Stepwise replacements in a minibinder against a Massilia pesticin immunity protein

The target is the pesticin immunity protein from Massilia, or possibly one domain of it.

Target sequence: MLAAAFVAAPACAADLTSYFPASGAAQFLVANFDLASIRSSFGPRRTLEQRTFASLGLVPTKVTQDEIEFDGADWLYSLKVLRRGDLNGDGIEDLEVCFVDKAKGASYNSQQALLVTRYSDSSLAVALRFAVTGCETFAN

Starting minibinder sequence: GSRFRDLDDDADAEVEQLGPNVFRVKRVTVRDDDGELLTFTLDERTSTIVDVSEPGDQFSDVADGFELTFTVERIDDGEALVSVDPRRLN

Here is the predicted structure of the unmutated complex.
């Protein structure tokens, strides 16, 4: 066995750096996505102390491989991971996420495509001001 | 990665480096057209995230009735020089 054959082998040398789990990335965002990284008018109201869905006390009502949904009494929030990879070219894995923010019993309905990244195992994921188009952006 | 530096010597910025060229701006003090120092806290309900990879890039946020525009003016010796322009919203 040669160290060069294994270390130079494509499995290790081809990897981009990722701070997201290999599976369940949408569920990962429940406790690990900084909601303060998106516009304050979009998504649930948060504070300096409560910046994640989990810290706001929101528990998903639906979880799939690529989607989480918070179907509450007054609001529907949804995040769907559309794809993952080094989308902005910095060598660190990103998620392209479609975020839905819909009022129940009213006409308000908004959707935004976000680029979400994470820079370490000890930090929250954040949305960057990088344009992605994986789902239609609107606010009604 | 680059370091974040406010171009205005009288200005002050508190930042957190998130990635090699990506910073969260937590607080910034800028001088307006009248010479008044204005201080903005940007980490209460929304965070201003600035990517300083490319000179000329601009990022905007709204705080306290102002639109703040951050411009990456140049990168010198691993230090990104950023200007901040406050514009009062009516």
């Amino acid at each position: 066995m040669l160290a060069a054959a294994f270390v130079a082998a494509p499995a290790c040398a081809a990897d981009l750096t990722s701070y997201f789990p290999a599976s369940g990335a949408a569920q990962f965002l429940v406790a690990n996505f900084d909601l303060a990284s998106i516009r304050s008018s979009f998504g649930p109201r948060r504070t300096l102390e409560q910046r994640t869905f989990a810290s706001l006390g929101l528990v998903p009502t639906k979880v799939t491989q690529d989607e989480i949904e918070f179907d509450g009494a007054d609001w529907l929030y949804s995040l769907k991971v559309l794809r993952r990879g080094d989308l902005n070219g910095d060598g660190i894995e990103d998620l392209e996420v479609c975020f839905v923010d819909k009022a129940k019993g009213a006409s308000y309905n908004s959707q935004q495509a976000l680029l979400v990244t994470r820079y370490s195992d000890s930090s929250l994921a954040v949305a960057l001001r990088f344009a992605v188009t994986g789902c239609e952006t609107f606010a009604n | 990665g680059s370091r974040f530096r406010d171009l205005d010597d009288d200005a002050d910025a508190e930042v957190e480096q998130l990635g090699p060229n990506v910073f969260r701006v937590k607080r910034v003090t800028v001088r307006d057209d009248d010479g008044e120092l204005l201080t903005f806290t940007l980490d209460e309900r929304t965070s201003t995230i600035v990517d300083v990879s490319e000179p000329g890039d601009q990022f905007s946020d709204v705080a306290d009735g102002f639109e703040l525009t951050f411009t990456v003016e140049r990168i010198d010796d691993g230090e990104a020089l950023v200007s901040v322009d406050p514009r009062r919203l009516n």

All structures and binding effects described here come from computation, and none is an experimental observation.

Step 1 introduces L18K/S60G and is predicted to destabilize the complex strongly relative to the template, the best design so far, which here is the starting one. In the binder, Leu18 lies on strand 2 against target Tyr119 and Val126, and Ser60 on strand 6 forms a backbone hydrogen bond to target Arg129. The variant has no reliable pose. Lysine brings charge to a hydrophobic contact and glycine may loosen the strand, but their effects cannot be separated.

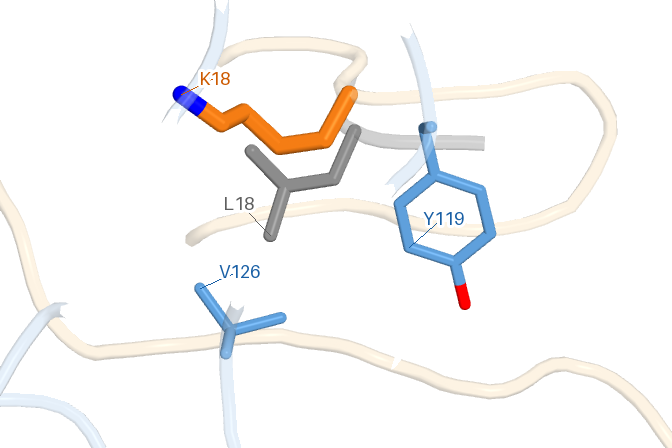
L18K laid onto the template's pose near target Tyr119 and Val126, with the old side chain gray, the new one orange and target residues blue. In every panel, a dashed line is a polar contact in that particular model; the description keeps to bonds found in a majority of the models.

Step 2 makes L18F alone, which ranks far lower, with no dependable placement on the target. Phenylalanine is hydrophobic like leucine but larger and flatter, so the contact with target Tyr119 and Val126 appears to depend on shape as well.

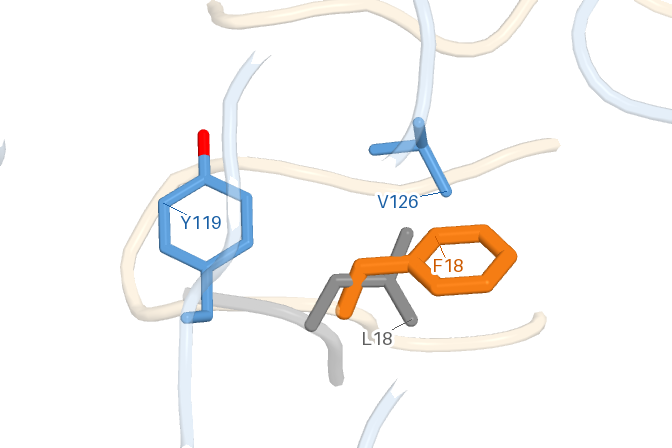
L18F beside target Tyr119 and Val126.

With V22I in step 3, predicted affinity decreases sharply. Binder Val22, on strand 3, rests against target Tyr119. Isoleucine adds only a methylene group, yet the binding mode becomes uncertain, suggesting little spare room.

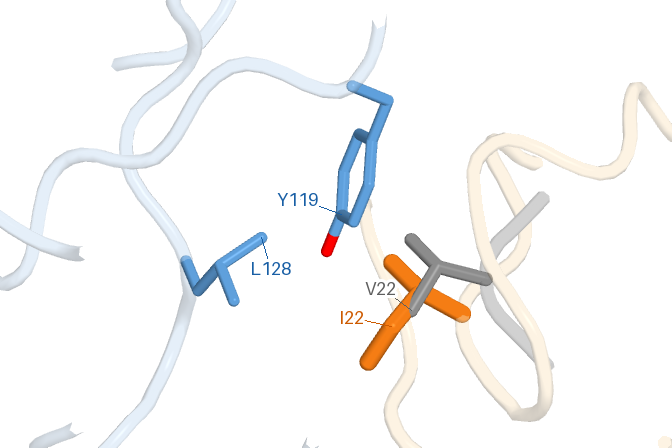
V22I with target Tyr119 and Leu128.

E44P, in step 4, is predicted to be highly deleterious. Binder Glu44 sits in a loop and only grazes target Thr47 and Leu48, so there is little side-chain contact to lose. The variant nevertheless lacks a clear pose, perhaps because proline restricts the loop backbone and removes its amide hydrogen.

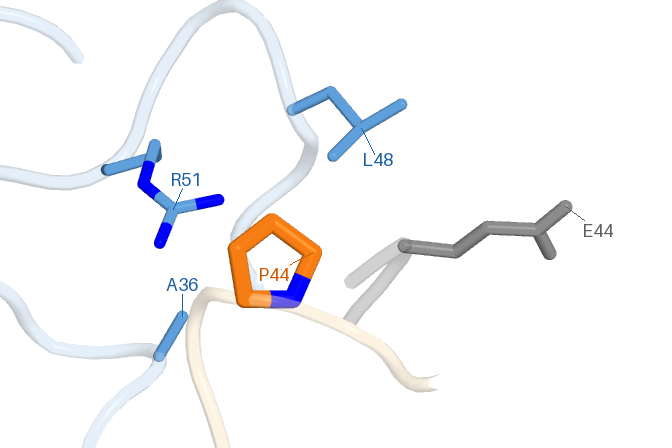
E44P laid onto the template's pose, with target Ala36, Leu48 and Arg51.

Step 5 combines P20V/F59W and ranks far below the template. In the binder, loop residue Pro20 lies against target Tyr119, and Phe59 on strand 6 against target Arg129. Valine gives up the rigid proline ring and tryptophan adds bulk. Either could explain why the complex is no longer modelled with confidence.

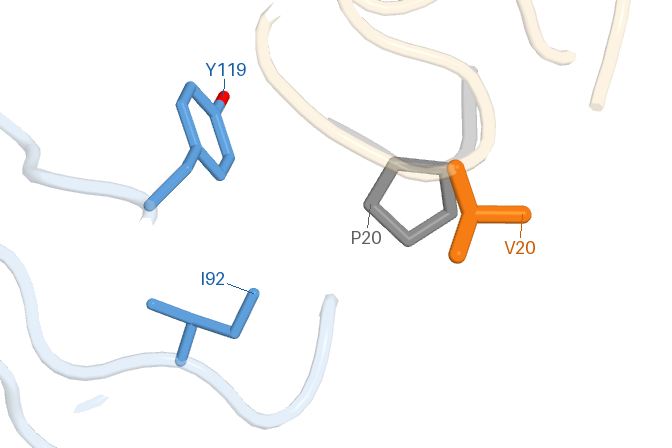
P20V laid onto the template's pose, near target Ile92 and Tyr119.

Step 6 tests P20A, and predicted affinity decreases, again without a trustworthy pose. Proline rings often stack well on aromatic side chains. Alanine offers target Tyr119 less surface and leaves the loop more flexible, so both properties of binder Pro20 may matter.

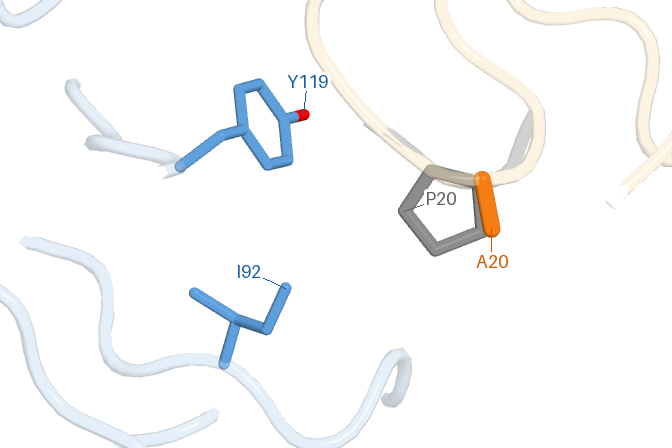
P20A laid onto the template's pose, near target Ile92 and Tyr119.

In step 7, L18F/D43T is predicted to destabilize the complex. The replacements alter the binder's contact with target Tyr119 and Val126 and the loop residue Asp43, which lies against target Leu48. The drop is milder than with L18F alone, but neither variant is placed reliably, so this says little about threonine.

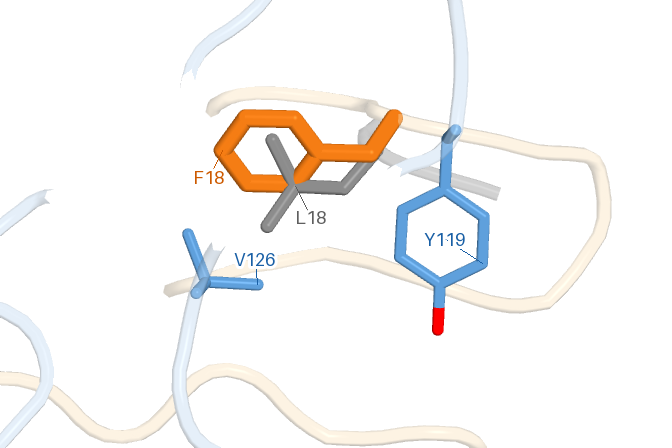
L18F laid onto the template's pose, with target Tyr119 and Val126.

R24P in step 8 ranks much lower. Binder Arg24, on strand 3, forms a salt bridge with target Asp34, although it also lies near the positive charge of target Arg51. Proline cannot keep the bridge and fits poorly within a strand, and either defect could underlie the unresolved pose.

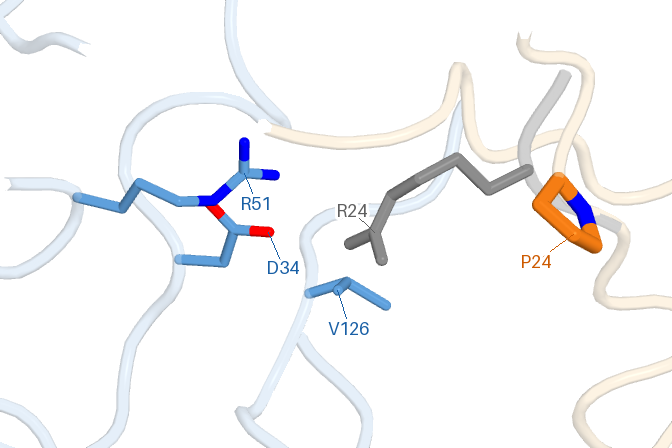
R24P laid onto the template's pose, with target Asp34, Arg51 and Val126.

Step 9 introduces V22W, which is predicted to be strongly deleterious and yields no credible binding mode. As with isoleucine, a larger side chain replaces the valine next to target Tyr119, supporting the inference that this space is tight.

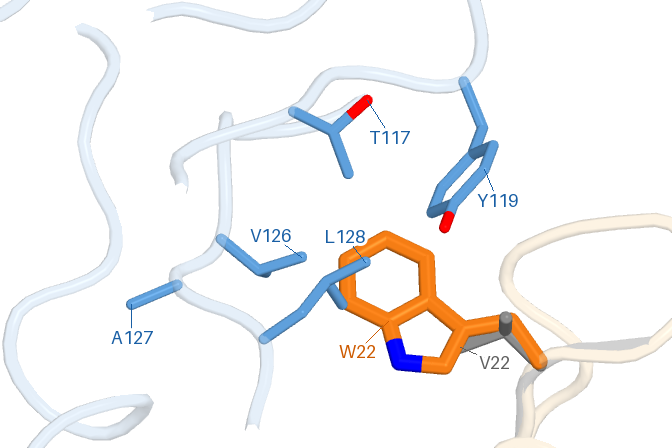
V22W among target Thr117, Tyr119, Val126, Ala127 and Leu128.

For E44P/S60T in step 10, predicted affinity decreases steeply and the pose is uncertain. Proline again replaces the binder glutamate near target Thr47 and Leu48, while threonine adds a branch where the binder backbone bonds to target Arg129. E44P alone already causes a large drop, leaving the effect of S60T unknown.

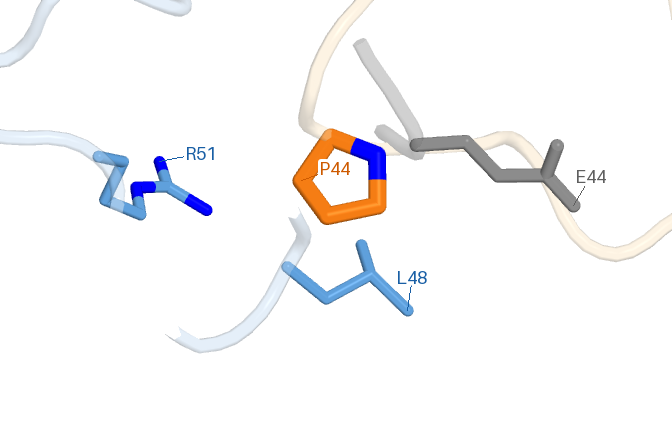
E44P with target Leu48 and Arg51.

Step 11 pairs D6L/T46S, which is predicted to stabilize the complex and becomes the template. Binder position 6, on strand 1, has no persistent target contact as either aspartate or leucine. In the binder loop, Thr46 hydrogen bonds to the backbone of target Ala36 and Ile38 and rests on Ser40, whereas Ser46 only brushes these residues. The backbone hydrogen bond from binder Arg45 to target Arg46 also disappears. These losses do not explain the gain, and neither replacement can be credited individually.

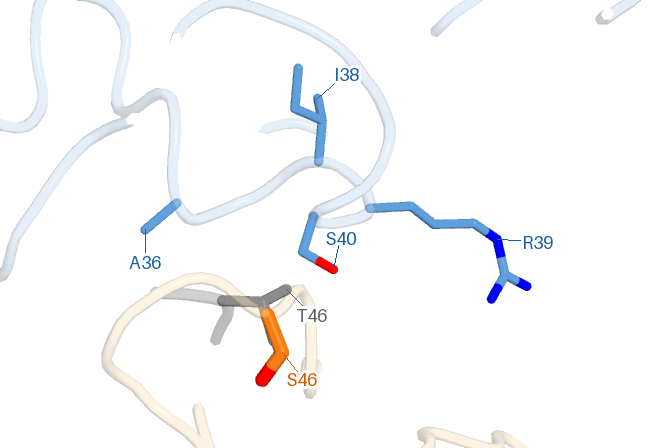
T46S beside target Ala36, Ile38, Arg39 and Ser40.

F59A, in step 12, ranks higher and is carried forward. Alanine keeps only a light contact with target Arg129, where phenylalanine had packed, but its neighbours on strand 6 gain interactions. Binder Ser60 now hydrogen bonds to target Arg39, and binder Asp61 lies against Arg39 and bonds to the backbone of target Ser40. Removing the ring probably lets the strand settle closer to this target loop.

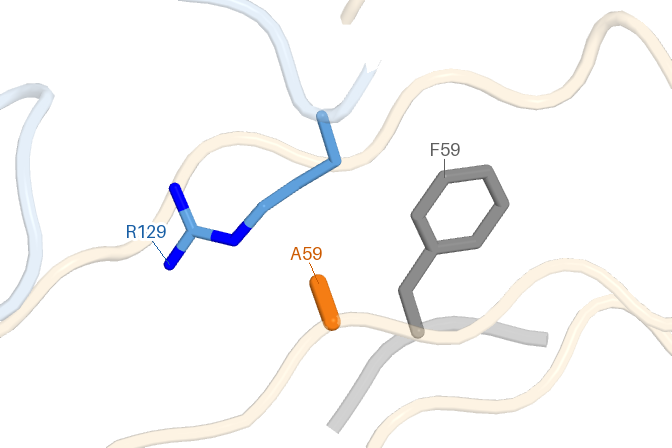
F59A next to target Arg129.

Step 13 applies L18F/E44V to the new template and is predicted to destabilize the complex severely. Binder Glu44 by now packs against target Leu48, which valine could in principle suit. However, no convincing pose emerges, and L18F was already unfavorable beside target Tyr119 and Val126, so valine cannot be judged.

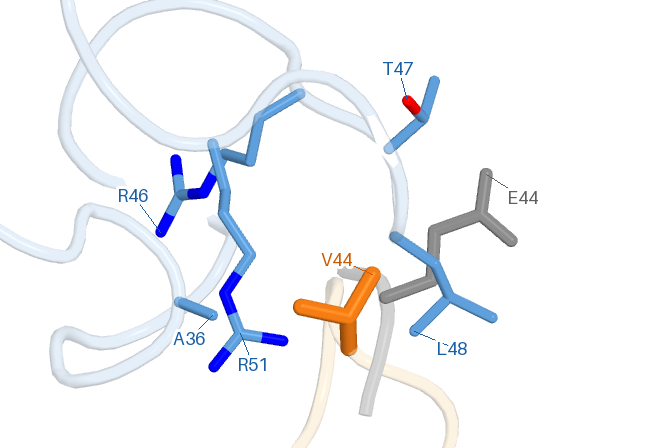
E44V with target Ala36, Arg46, Thr47, Leu48 and Arg51.

With Q58K/D61P in step 14, the design ranks far lower and has no settled placement. Both positions are on binder strand 6. Gln58 just reaches target Arg129, while Asp61 packs against target Arg39 and Ser40 and hydrogen bonds to the side chain and backbone of the latter. Lysine may be repelled by the arginine, and proline removes the carboxylate and may distort the strand. Their shares are unknown.

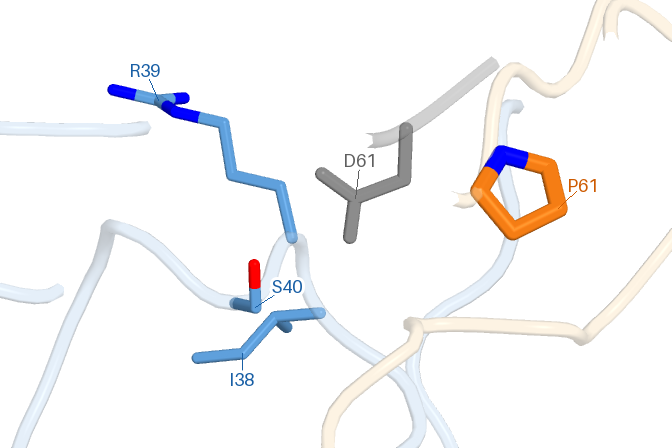
D61P near target Ile38, Arg39 and Ser40.

Step 15 makes I49Y, and predicted affinity decreases greatly. Binder Ile49, on strand 5, contacts target Ser37 in this template and Val126 in the starting design. The variant cannot be positioned reliably, plausibly because tyrosine is too long for the space between them.

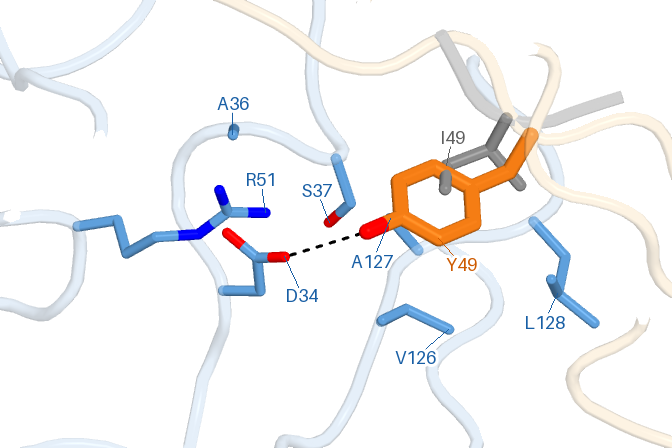
I49Y with target Asp34, Ala36, Ser37, Val126 and Leu128.

E67Q in step 16 is predicted to be markedly deleterious. Binder Glu67, on strand 7, makes only marginal contact with target Arg39, and glutamine has no lasting contact at all. So small a change in contacts hardly accounts for the drop. Because the side chains are similar in size, lost electrostatic attraction is the likelier cause.

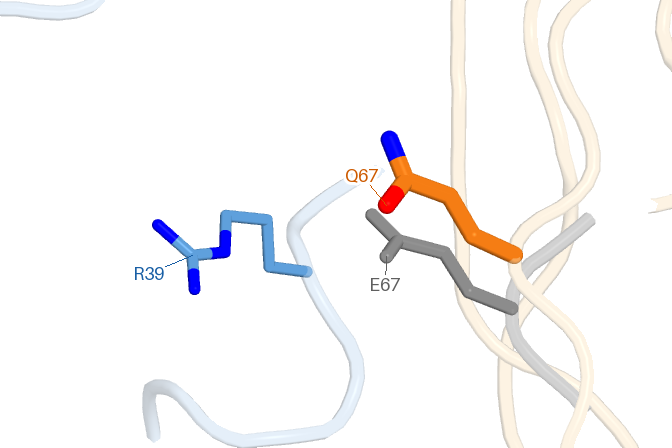
E67Q near target Arg39.

Step 17 tests E44A, which is predicted to be beneficial and joins the template. Where glutamate rested only on target Leu48, alanine packs against target Arg46, Thr47 and Leu48 and forms a backbone hydrogen bond to Arg46. Binder Ser47 also gains a hydrogen bond to the backbone of target Ser37. A small side chain seems to let the loop approach more closely, without the backbone restriction that proline imposes.

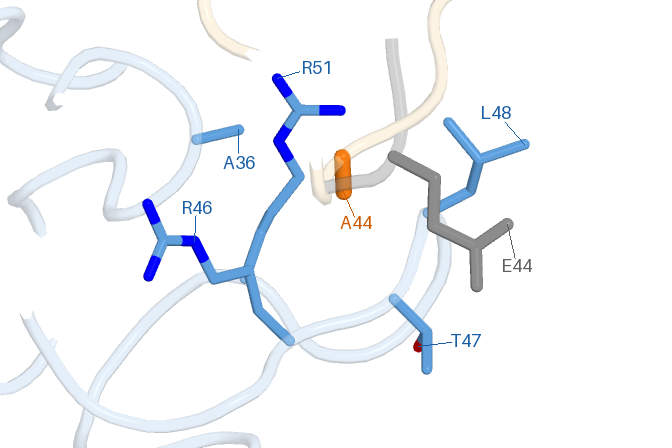
E44A with target Ala36, Arg46, Thr47, Leu48 and Arg51.

In step 18, S47D ranks far below the template. Binder Ser47, in the same loop, hydrogen bonds to the backbone of target Ala36 and Ser37, packs against Ser37 and Ile38, and makes a backbone hydrogen bond with target Arg129. Aspartate keeps the Ile38 contact and gains a salt bridge to Arg129 but loses the rest, and binder Asp61 no longer packs on target Ser40. The new charge pair apparently cannot compensate for the hydrogen bonds of a snugly fitting serine.

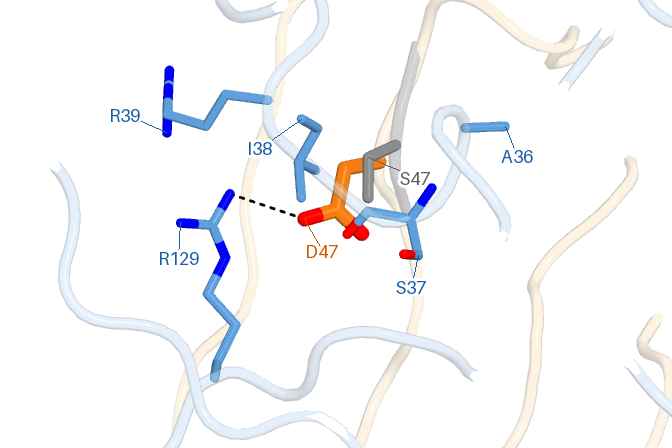
S47D among target Ala36, Ser37, Ile38, Arg39 and Arg129.

V22F, in step 19, is predicted to destabilize the complex substantially, leaving its geometry in doubt. Binder Val22 now contacts both target Tyr119 and Leu128. Phenylalanine fares like isoleucine and tryptophan, consistent with a site that accepts nothing larger than valine.

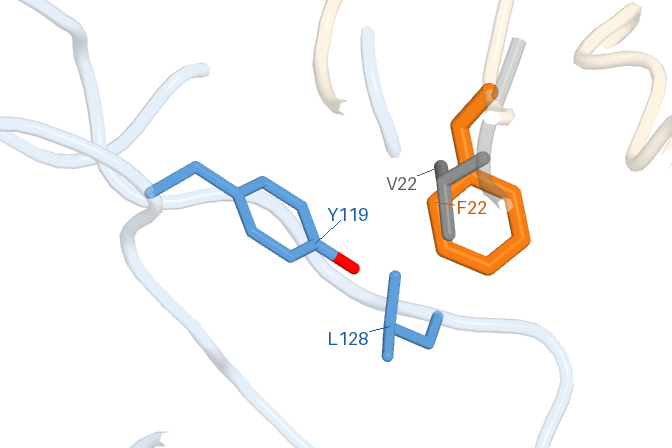
V22F beside target Tyr119 and Leu128.

The best design overall is that of step 17, carrying D6L/E44A/T46S/F59A. It ranks far higher than the starting design, and its interface is predicted with confidence.

Final sequence: GSRFRLLDDDADAEVEQLGPNVFRVKRVTVRDDDGELLTFTLDARSSTIVDVSEPGDQASDVADGFELTFTVERIDDGEALVSVDPRRLN

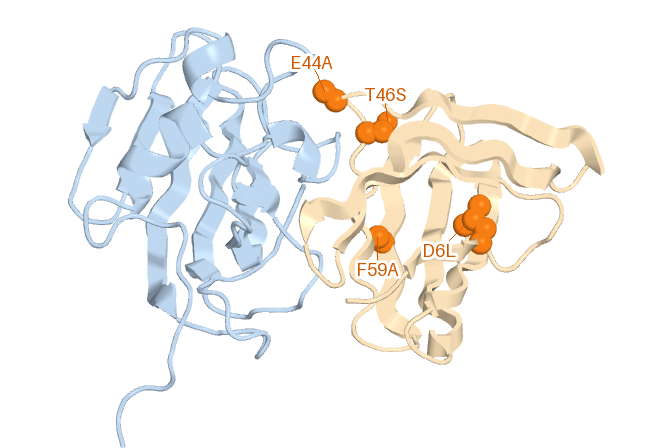
The final complex, with the target pale blue, the binder pale orange and side chains that differ from the start as orange spheres.

For this target, the predictions favor a closely fitted hydrophobic patch of binder Leu18, Pro20 and Val22 around target Tyr119, with Ile49 against target Ser37 and Val126. They also favor small side chains where the binder backbone approaches the target: Ala44 against the loop from Arg46 to Leu48, Ser47 bonding to the backbone of Ala36 and Ser37, and Ala59 beside Arg129. Binder Ser60 and Asp61 supply hydrogen bonds to target Arg39 and Ser40. Charged partners appear useful at binder Glu67, which forms a salt bridge with target Arg39 in the final model, and at binder Arg24, opposite target Asp34. Leu6 and Ser46 are supported only as a pair. The predictions disfavor larger side chains at binder positions 18, 22 and 49, proline at 24 or 44, loss of the proline at 20 or the charge at 67, and aspartate at 47, even though it forms a salt bridge.